The starting design is a nanobody that lies against helices of the fungal protein CipC. All the structures and changes in binding described here come from computation, not measurement.

CipC sequence: MGWFSGTSDMILIVLPSCILETDVALPDDSAEAKAYNEWDQAPHKAELSHELIAGAAAFEAAKAWEKHQEKEGKPENHALAKEIIAGLAGAAVDRLVETKGLDYLDREKAKHHAKERLEEQLASEY

Starting nanobody: QVQLVESGGGLVQAGGSLRLSCAASGFTDGGIVTHWYRQAPGKEREWVAAIVSRTGSTHYADSVKGRFTISRDNAKNTVYLQMNSLKPEDTAVYYCNVHYYPGDLDLYSYWGQGTQVTVSA

The two are predicted to dock like this:
């Protein structure tokens, strides 16, 4: 094995695109994490926007997806991963709305926005 | 406790048809997505098809597109794989897999025990 000072830098700095992380991790200080915390602290029937719910749902779905990948590994099929994440986004919106009694909220608009946020993040990671 | 039970496998001649069933119990709403996978002896497990429970959206591997149809009966909490125009290359153990979200910030994955499909020339 030859010695590889440049290889060491390449290994540390540049990841091959085929080893792209598939977890849609959203940092604890992200806008989505803040939206989730605001939802969590909100009283029952609070007046929350569909954008806030979309952000909160995106955070929840990303966390569930991250935990899943830690247990099961990364899926090889990008289209399949997108469908799972989209389904998670929808389920997360429903849970957040139902938990706080947000009957006035346009769920479908919130689901659409949550899905868009996750797909944008997923595309940047694939 | 979550259980998935596959059935409907068997021996069939090339060109024939089979319908596989995946009956789920232990959750109430069919999960997020149900997949079919298959594994032939000495080969890696291969994804075959998926159906998204909420929307009914379906996806297929290129090798089965146009021949296989995945569907769901919500009342029976059961997913089906209709397999037509079967080829010897379709011989495998077929597994169903469900991704389920109970709302605890965790996405679970459950597998059935598998059902054997054998397609004779």
């Amino acid at each position: 094995m030859g010695w590889f000072s440049g290889t060491s830098d390449m290994i540390l700095i540049v990841l091959p695109s085929c080893i792209l992380e598939t977890d849609v991790a959203l940092p604890d200080d992200s806008a989505e994490a803040k939206a989730y915390n605001e939802w969590d602290q909100a009283p029952h029937k609070a007046e929350l926007s569909h954008e806030l719910i979309a952000g909160a749902a995106a955070f929840e779905a990303a966390k569930a997806w991250e935990k899943h990948q830690e247990k099961e590994g990364k899926p090889e099929n990008h289209a399949l991963a997108k469908e799972i994440i989209a389904g998670l986004a929808g389920a997360a919106v429903d849970r957040l709305v139902e938990t706080k009694g947000l009957d006035y909220l346009d769920r479908e608009k919130a689901k659409h926005h949550a899905k868009e946020r996750l797909e944008e993040q997923l595309a940047s990671e694939y | 406790q979550v259980q998935l039970v596959e059935s409907g496998g068997g021996l069939v001649q090339a060109g024939g048809s089979l319908r596989l069933s995946c009956a789920a119990s232990g959750f109430t709403d069919g999960g997020i997505v149900t997949h079919w996978y298959r594994q032939a002896p000495g080969k890696e497990r291969e994804w075959v098809a998926a159906i998204v429970s909420r929307t009914g959206s379906t996806h297929y591997a290129d090798s089965v597109k146009g021949r296989f149809t995945i569907s769901r009966d919500n009342a029976k909490n059961t997913v089906y794989l209709q397999m037509n125009s079967l080829k010897p290359e379709d011989t495998a153990v077929y597994y169903c897999n469900v991704h389920y979200y109970p709302g605890d910030l965790d996405l679970y994955s459950y597998w059935g025990q598998g059902t054997q499909v054998t397609v004779s020339a």

In CDR1, I32 and V33 cover target I84, while H35 joins framework W47 and CDR2 A50 around target L80. In CDR3, Y101 and L105 meet target E60, D106 pairs with target K71, and L107 nestles among target W65, H68 and L88. Each candidate is made from, and compared with, the best design so far, called the parent.

## Candidate 1: positions 32 and 106

With I32->N + D106->G, predicted affinity for the target falls sharply. In the parent, I32 rests on target I84 and G87, and D106 lies along target K67 while forming a salt bridge to K71. The variant cannot be placed reliably, so the loss of nonpolar contact and of a charge pair are only suspected causes.

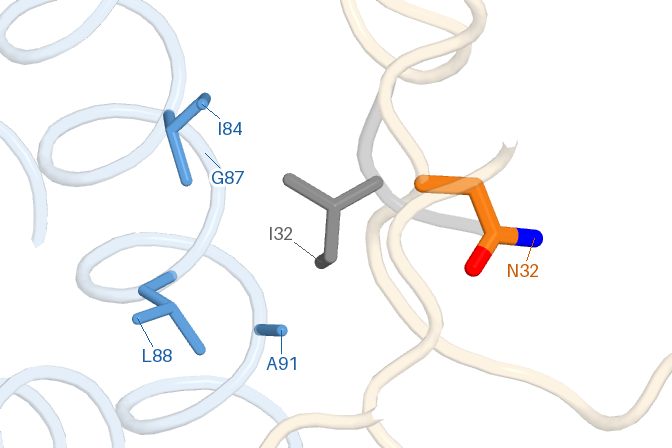
I32->N laid onto the parent's pose, with the old side chain gray, the new one orange, and target I84, G87, L88 and A91 blue. Throughout, dashed lines are the polar contacts of just the one model drawn; the text counts only contacts that most of the models share.

## Candidate 2: positions 54, 101 and 107

By the model's reckoning, the R54->K + Y101->R + L107->P variant is a far weaker binder than the parent. No dependable pose emerges. Lysine keeps a positive charge at a position near target K111, and arginine replaces a ring that touches target E60, A64 and L88. Proline could distort the backbone where L107 hydrogen-bonds to target H68. These effects cannot be separated.

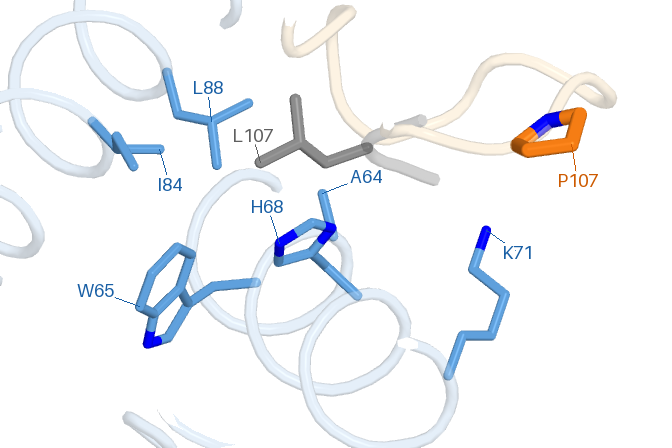
L107->P overlaid on the parent's pose, near target W65, H68 and L88.

## Candidate 3: position 105

Per the model, L105->F boosts affinity for the target. Leucine reaches only target E60, whereas phenylalanine also meets Y36, F59 and K63. The larger ring probably suits this patch because it can lie against aromatic neighbors and the hydrocarbon stem of a lysine. Elsewhere, binder T55 gains a hydrogen bond to target E83 and Y101 reaches target A92, while H35 leaves target L80. This candidate becomes the parent.

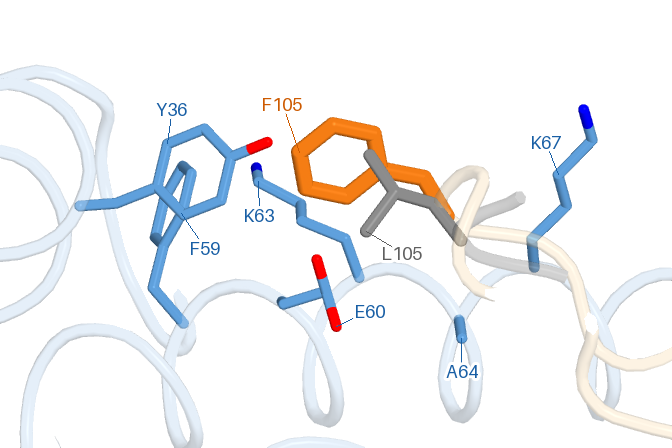
L105->F beside target Y36, F59, E60 and K63.

## Candidate 4: positions 33 and 101

Carrying V33->I + Y101->R, the binder is expected to engage the target far less readily. Its placement is uncertain. Isoleucine adds bulk where V33 meets target I84. Arginine might seem a good partner for target E60, but it would also bring charge among target A64, L88 and A92. That mismatch is plausible, though neither substitution is tested alone.

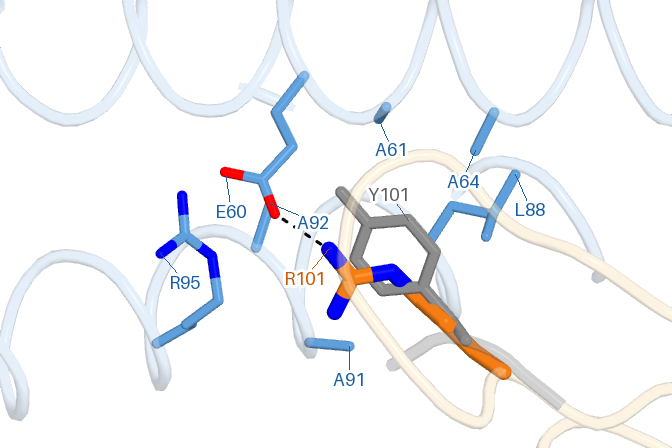
Y101->R with target E60, A64, L88 and A92.

## Candidate 5: positions 31 and 52

With G31->F + V52->L, computed affinity rises. V52 touches target E83, and the longer leucine extends to I84 as well, a natural nonpolar partner. Binder position 31 has no lasting contact before or after. Hydrogen bonding to target E83 passes from binder T55 to S57 and H59, and G103 loses a backbone bond to target R95. Leucine offers the more visible explanation, but phenylalanine may contribute indirectly. Both are carried forward.

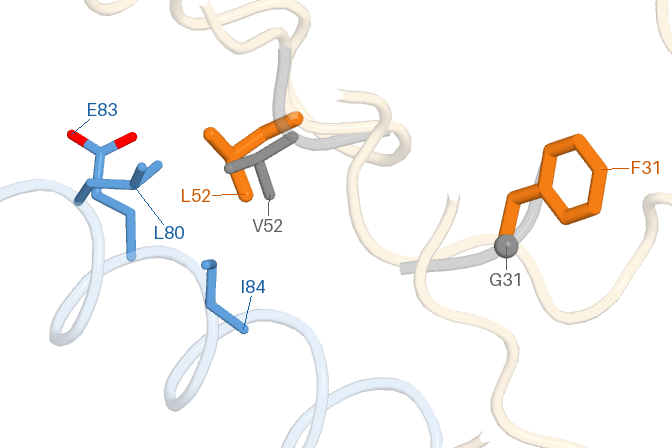
G31->F + V52->L, shown with target L80, E83 and I84.

## Candidate 6: position 32

By the model's reckoning, the I32->R variant is a weaker binder than the parent. Isoleucine covers target G87 and L88, while arginine finds no stable partner. Because glycine has no side chain, G87 leaves a flat spot on the helix that probably suits a nonpolar group better than a charge. Binder F31 moves onto this patch, evidently without making up the loss, and L52 loses touch with target I84.

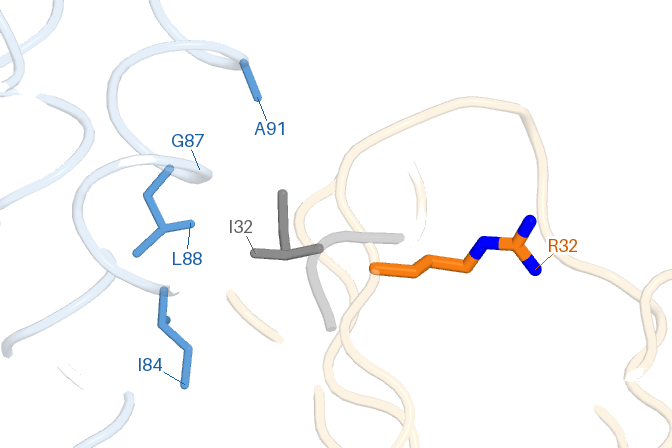
I32->R near target I84, G87 and L88.

## Candidate 7: positions 101 and 102

Per the model, Y101->L + P102->A lowers affinity for the target. Tyrosine hydrogen-bonds to target E60 and contacts L88, A91 and A92, of which leucine retains only L88. Alanine gives up proline's faint contact with target R95. Binder F105 shifts toward target A64, A91 and A92, abandoning Y36 and F59. This suggests that the tyrosine also helps hold F105 in place, although the lost proline could matter too.

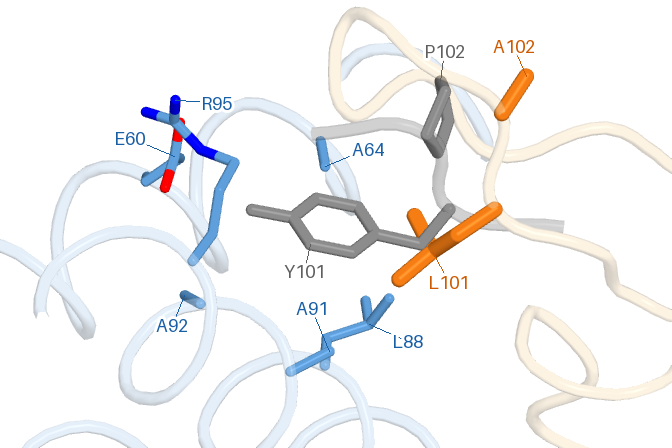
Y101->L + P102->A with target E60, L88, A91, A92 and R95.

## Candidate 8: position 107

Given L107->Y, the binder is predicted to hold the target about as well as before. Tyrosine keeps leucine's contacts with target A64, H68 and L88 but not with W65. The site seems to accept a larger side chain without rewarding it, and the parent keeps leucine.

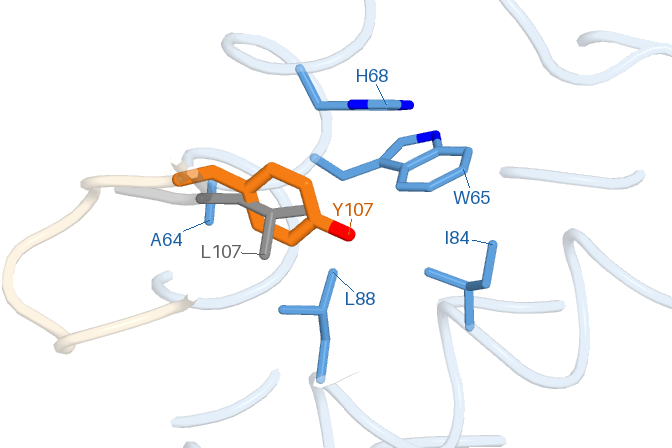
L107->Y among target A64, W65, H68 and L88.

## Candidate 9: positions 55, 107 and 109

With T55->S + L107->I + S109->R, modelled affinity rises. S109 only grazes target H68 and E72, whereas arginine has the length and charge to form a salt bridge with E72. Isoleucine preserves leucine's contacts, and its backbone now hydrogen-bonds to target K71. S55 brushes target E83, where threonine had no persistent contact. Binder D106 also regains its salt bridge to target K71, while D104 loses a backbone bond to target E60. Better charge pairing is a likely reason, but no substitution is isolated. All three enter the parent.

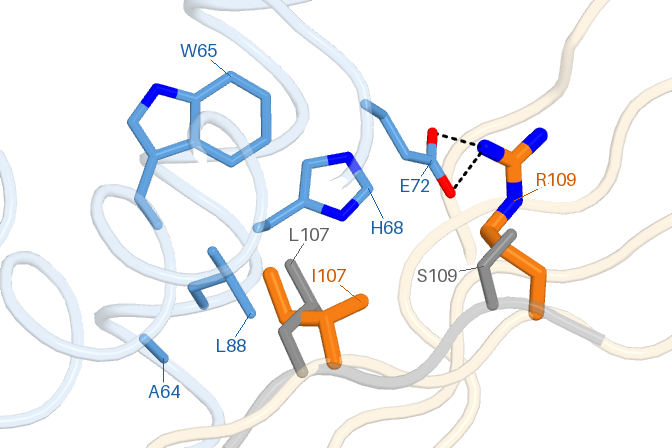
L107->I + S109->R with target W65, H68, E72 and L88.

## Candidate 10: position 101

By the model's reckoning, the Y101->D variant binds far more weakly than the parent. It yields no trustworthy pose. Tyrosine spans target A64, L88, A91 and A92 and hydrogen-bonds to E60. Aspartate is probably too short and polar to cover that surface, and its negative charge would be unwelcome near the glutamate.

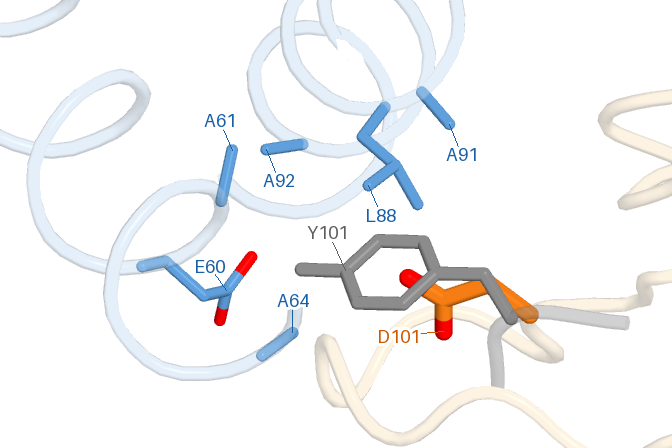
Y101->D superimposed on the parent's pose, near target E60, A64, L88 and A92.

## Candidate 11: position 103

Per the model, G103->L greatly lowers affinity. Leucine keeps the backbone hydrogen bond that glycine makes to target R95 in this parent, and adds contact with A91 and R95. However, the pose shifts: binder Y101 gains a hydrogen bond to target H68, and I32 comes away from target I84, G87 and L88. Bulk here seems to buy local contact at the expense of the overall fit.

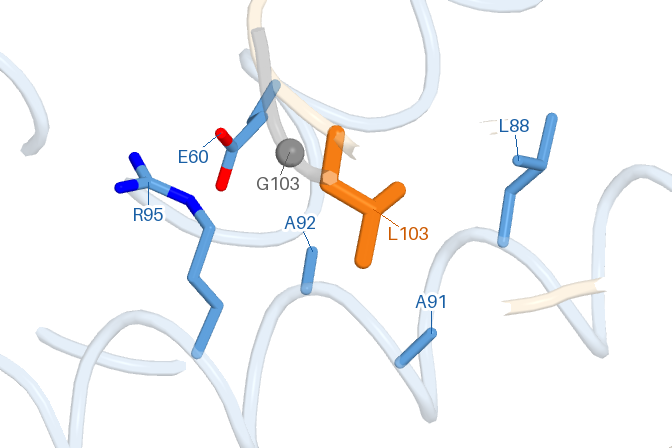
G103->L beside target A91, A92 and R95.

## Candidate 12: positions 101 and 105

Bearing Y101->F + F105->L, the binder is expected to bind much less readily. The model cannot settle on a placement. Phenylalanine lacks the hydroxyl that tyrosine can offer target E60, and leucine removes the ring that reaches target Y36, F59 and K63. Candidate 3 suggests that returning to leucine costs something, but the hydroxyl's share remains unknown.

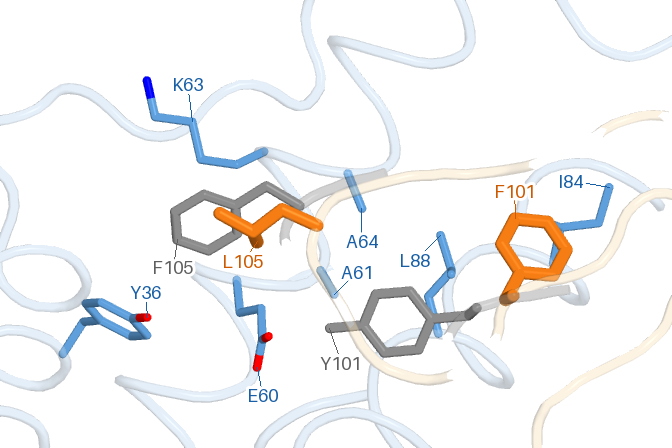
Y101->F + F105->L with target Y36, E60, K63 and L88.

## Candidate 13: positions 105 and 109

With F105->Y + R109->G, predicted affinity drops steeply. Tyrosine keeps phenylalanine's contacts and adds a hydrogen bond to target Y36, but glycine forfeits the salt bridge to target E72. Binder H99 also loses its hydrogen bond to target H68, and I32 its contact with target G87. The contacts point toward the missing arginine, perhaps compounded by glycine's flexibility, without ruling out a cost from tyrosine.

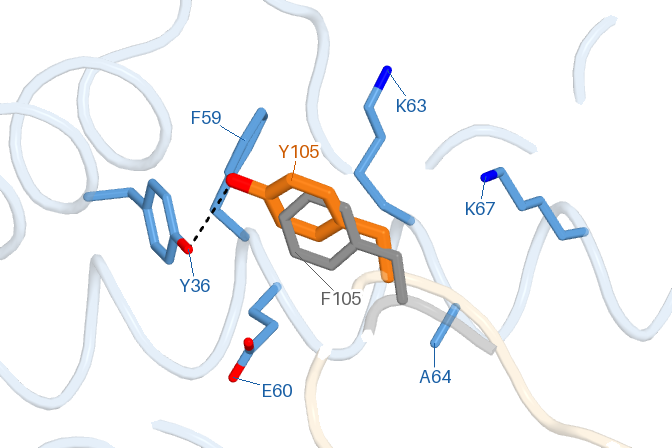
F105->Y beside target Y36, F59, E60 and K63.

## Candidate 14: positions 52, 106 and 107

By the model's reckoning, L52->E + D106->T + I107->P makes a far weaker binder than the parent. With no reliable structure, each substitution is suspect. Glutamate would put a negative charge beside target E83, and threonine cannot keep aspartate's salt bridges to target K67 and K71. Proline may disturb both the nonpolar fit of I107 and its backbone bond to target K71.

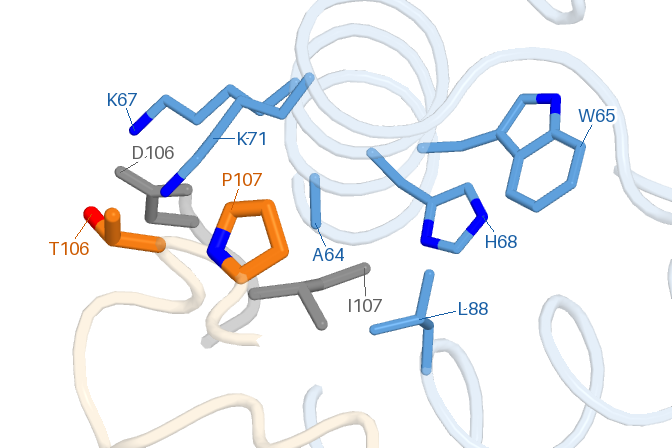
D106->T + I107->P with target W65, K67, H68 and K71.

## Candidate 15: position 32

Per the model, I32->N sharply lowers affinity. Isoleucine lies across target I84, G87 and L88, while asparagine makes no sustained contact. Binder F31 again moves in, and both D106 and I107 lose their bonds to target K71. As with arginine, a polar side chain appears ill suited to this patch, and the disturbance reaches CDR3.

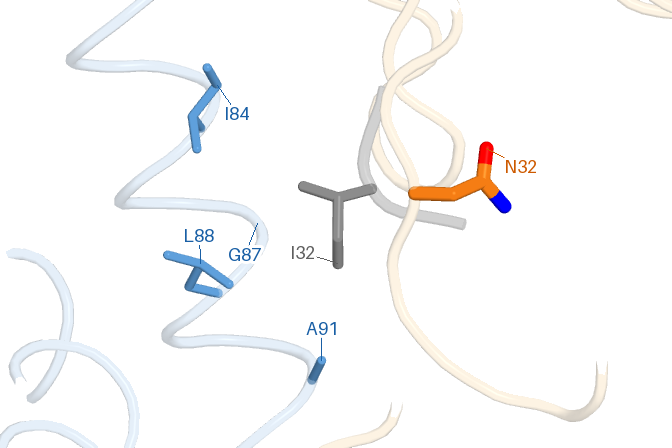
I32->N near target I84, G87, L88 and A91.

## The resulting design

The best design is candidate 9, which carries G31->F + V52->L + T55->S + L105->F + L107->I + S109->R. It is predicted to bind far better than the starting nanobody, and its interface is modelled with confidence.

Final sequence: QVQLVESGGGLVQAGGSLRLSCAASGFTDGFIVTHWYRQAPGKEREWVAAILSRSGSTHYADSVKGRFTISRDNAKNTVYLQMNSLKPEDTAVYYCNVHYYPGDFDIYRYWGQGTQVTVSA

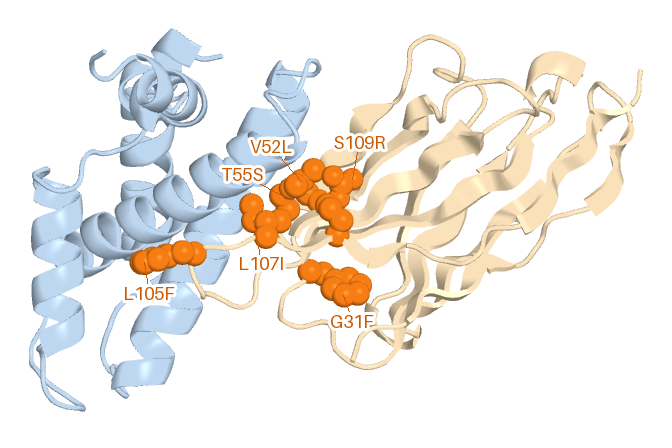
The final complex, with the target pale blue, the binder pale orange, and side chains that differ from the start as orange spheres.

## What CipC wants from a binder

The predictions favor nonpolar coverage of the helical surface around target I84 and L88. On the binder, that means isoleucine at 32 and tyrosine at 101, whose ring covers the surface while it hydrogen-bonds to target E60. Phenylalanine at 105 extends the interface to target Y36 and F59. Position 107 accepts leucine, isoleucine or tyrosine, and leucine fits at 52, though its benefit is never isolated.

Around this core, the favored design matches charges: binder D106 with target K67 and K71, R109 with target E72, and R54 with target D94. These pairs are supported by modelled contacts and combined substitutions only.

The predictions argue most directly against polar or charged residues at binder position 32, aspartate at 101, and bulk in place of G103. Every other replacement tried for Y101, and proline at 107, also fares poorly, though always alongside other substitutions. An added contact appears worthwhile only when the rest of the interface stays seated.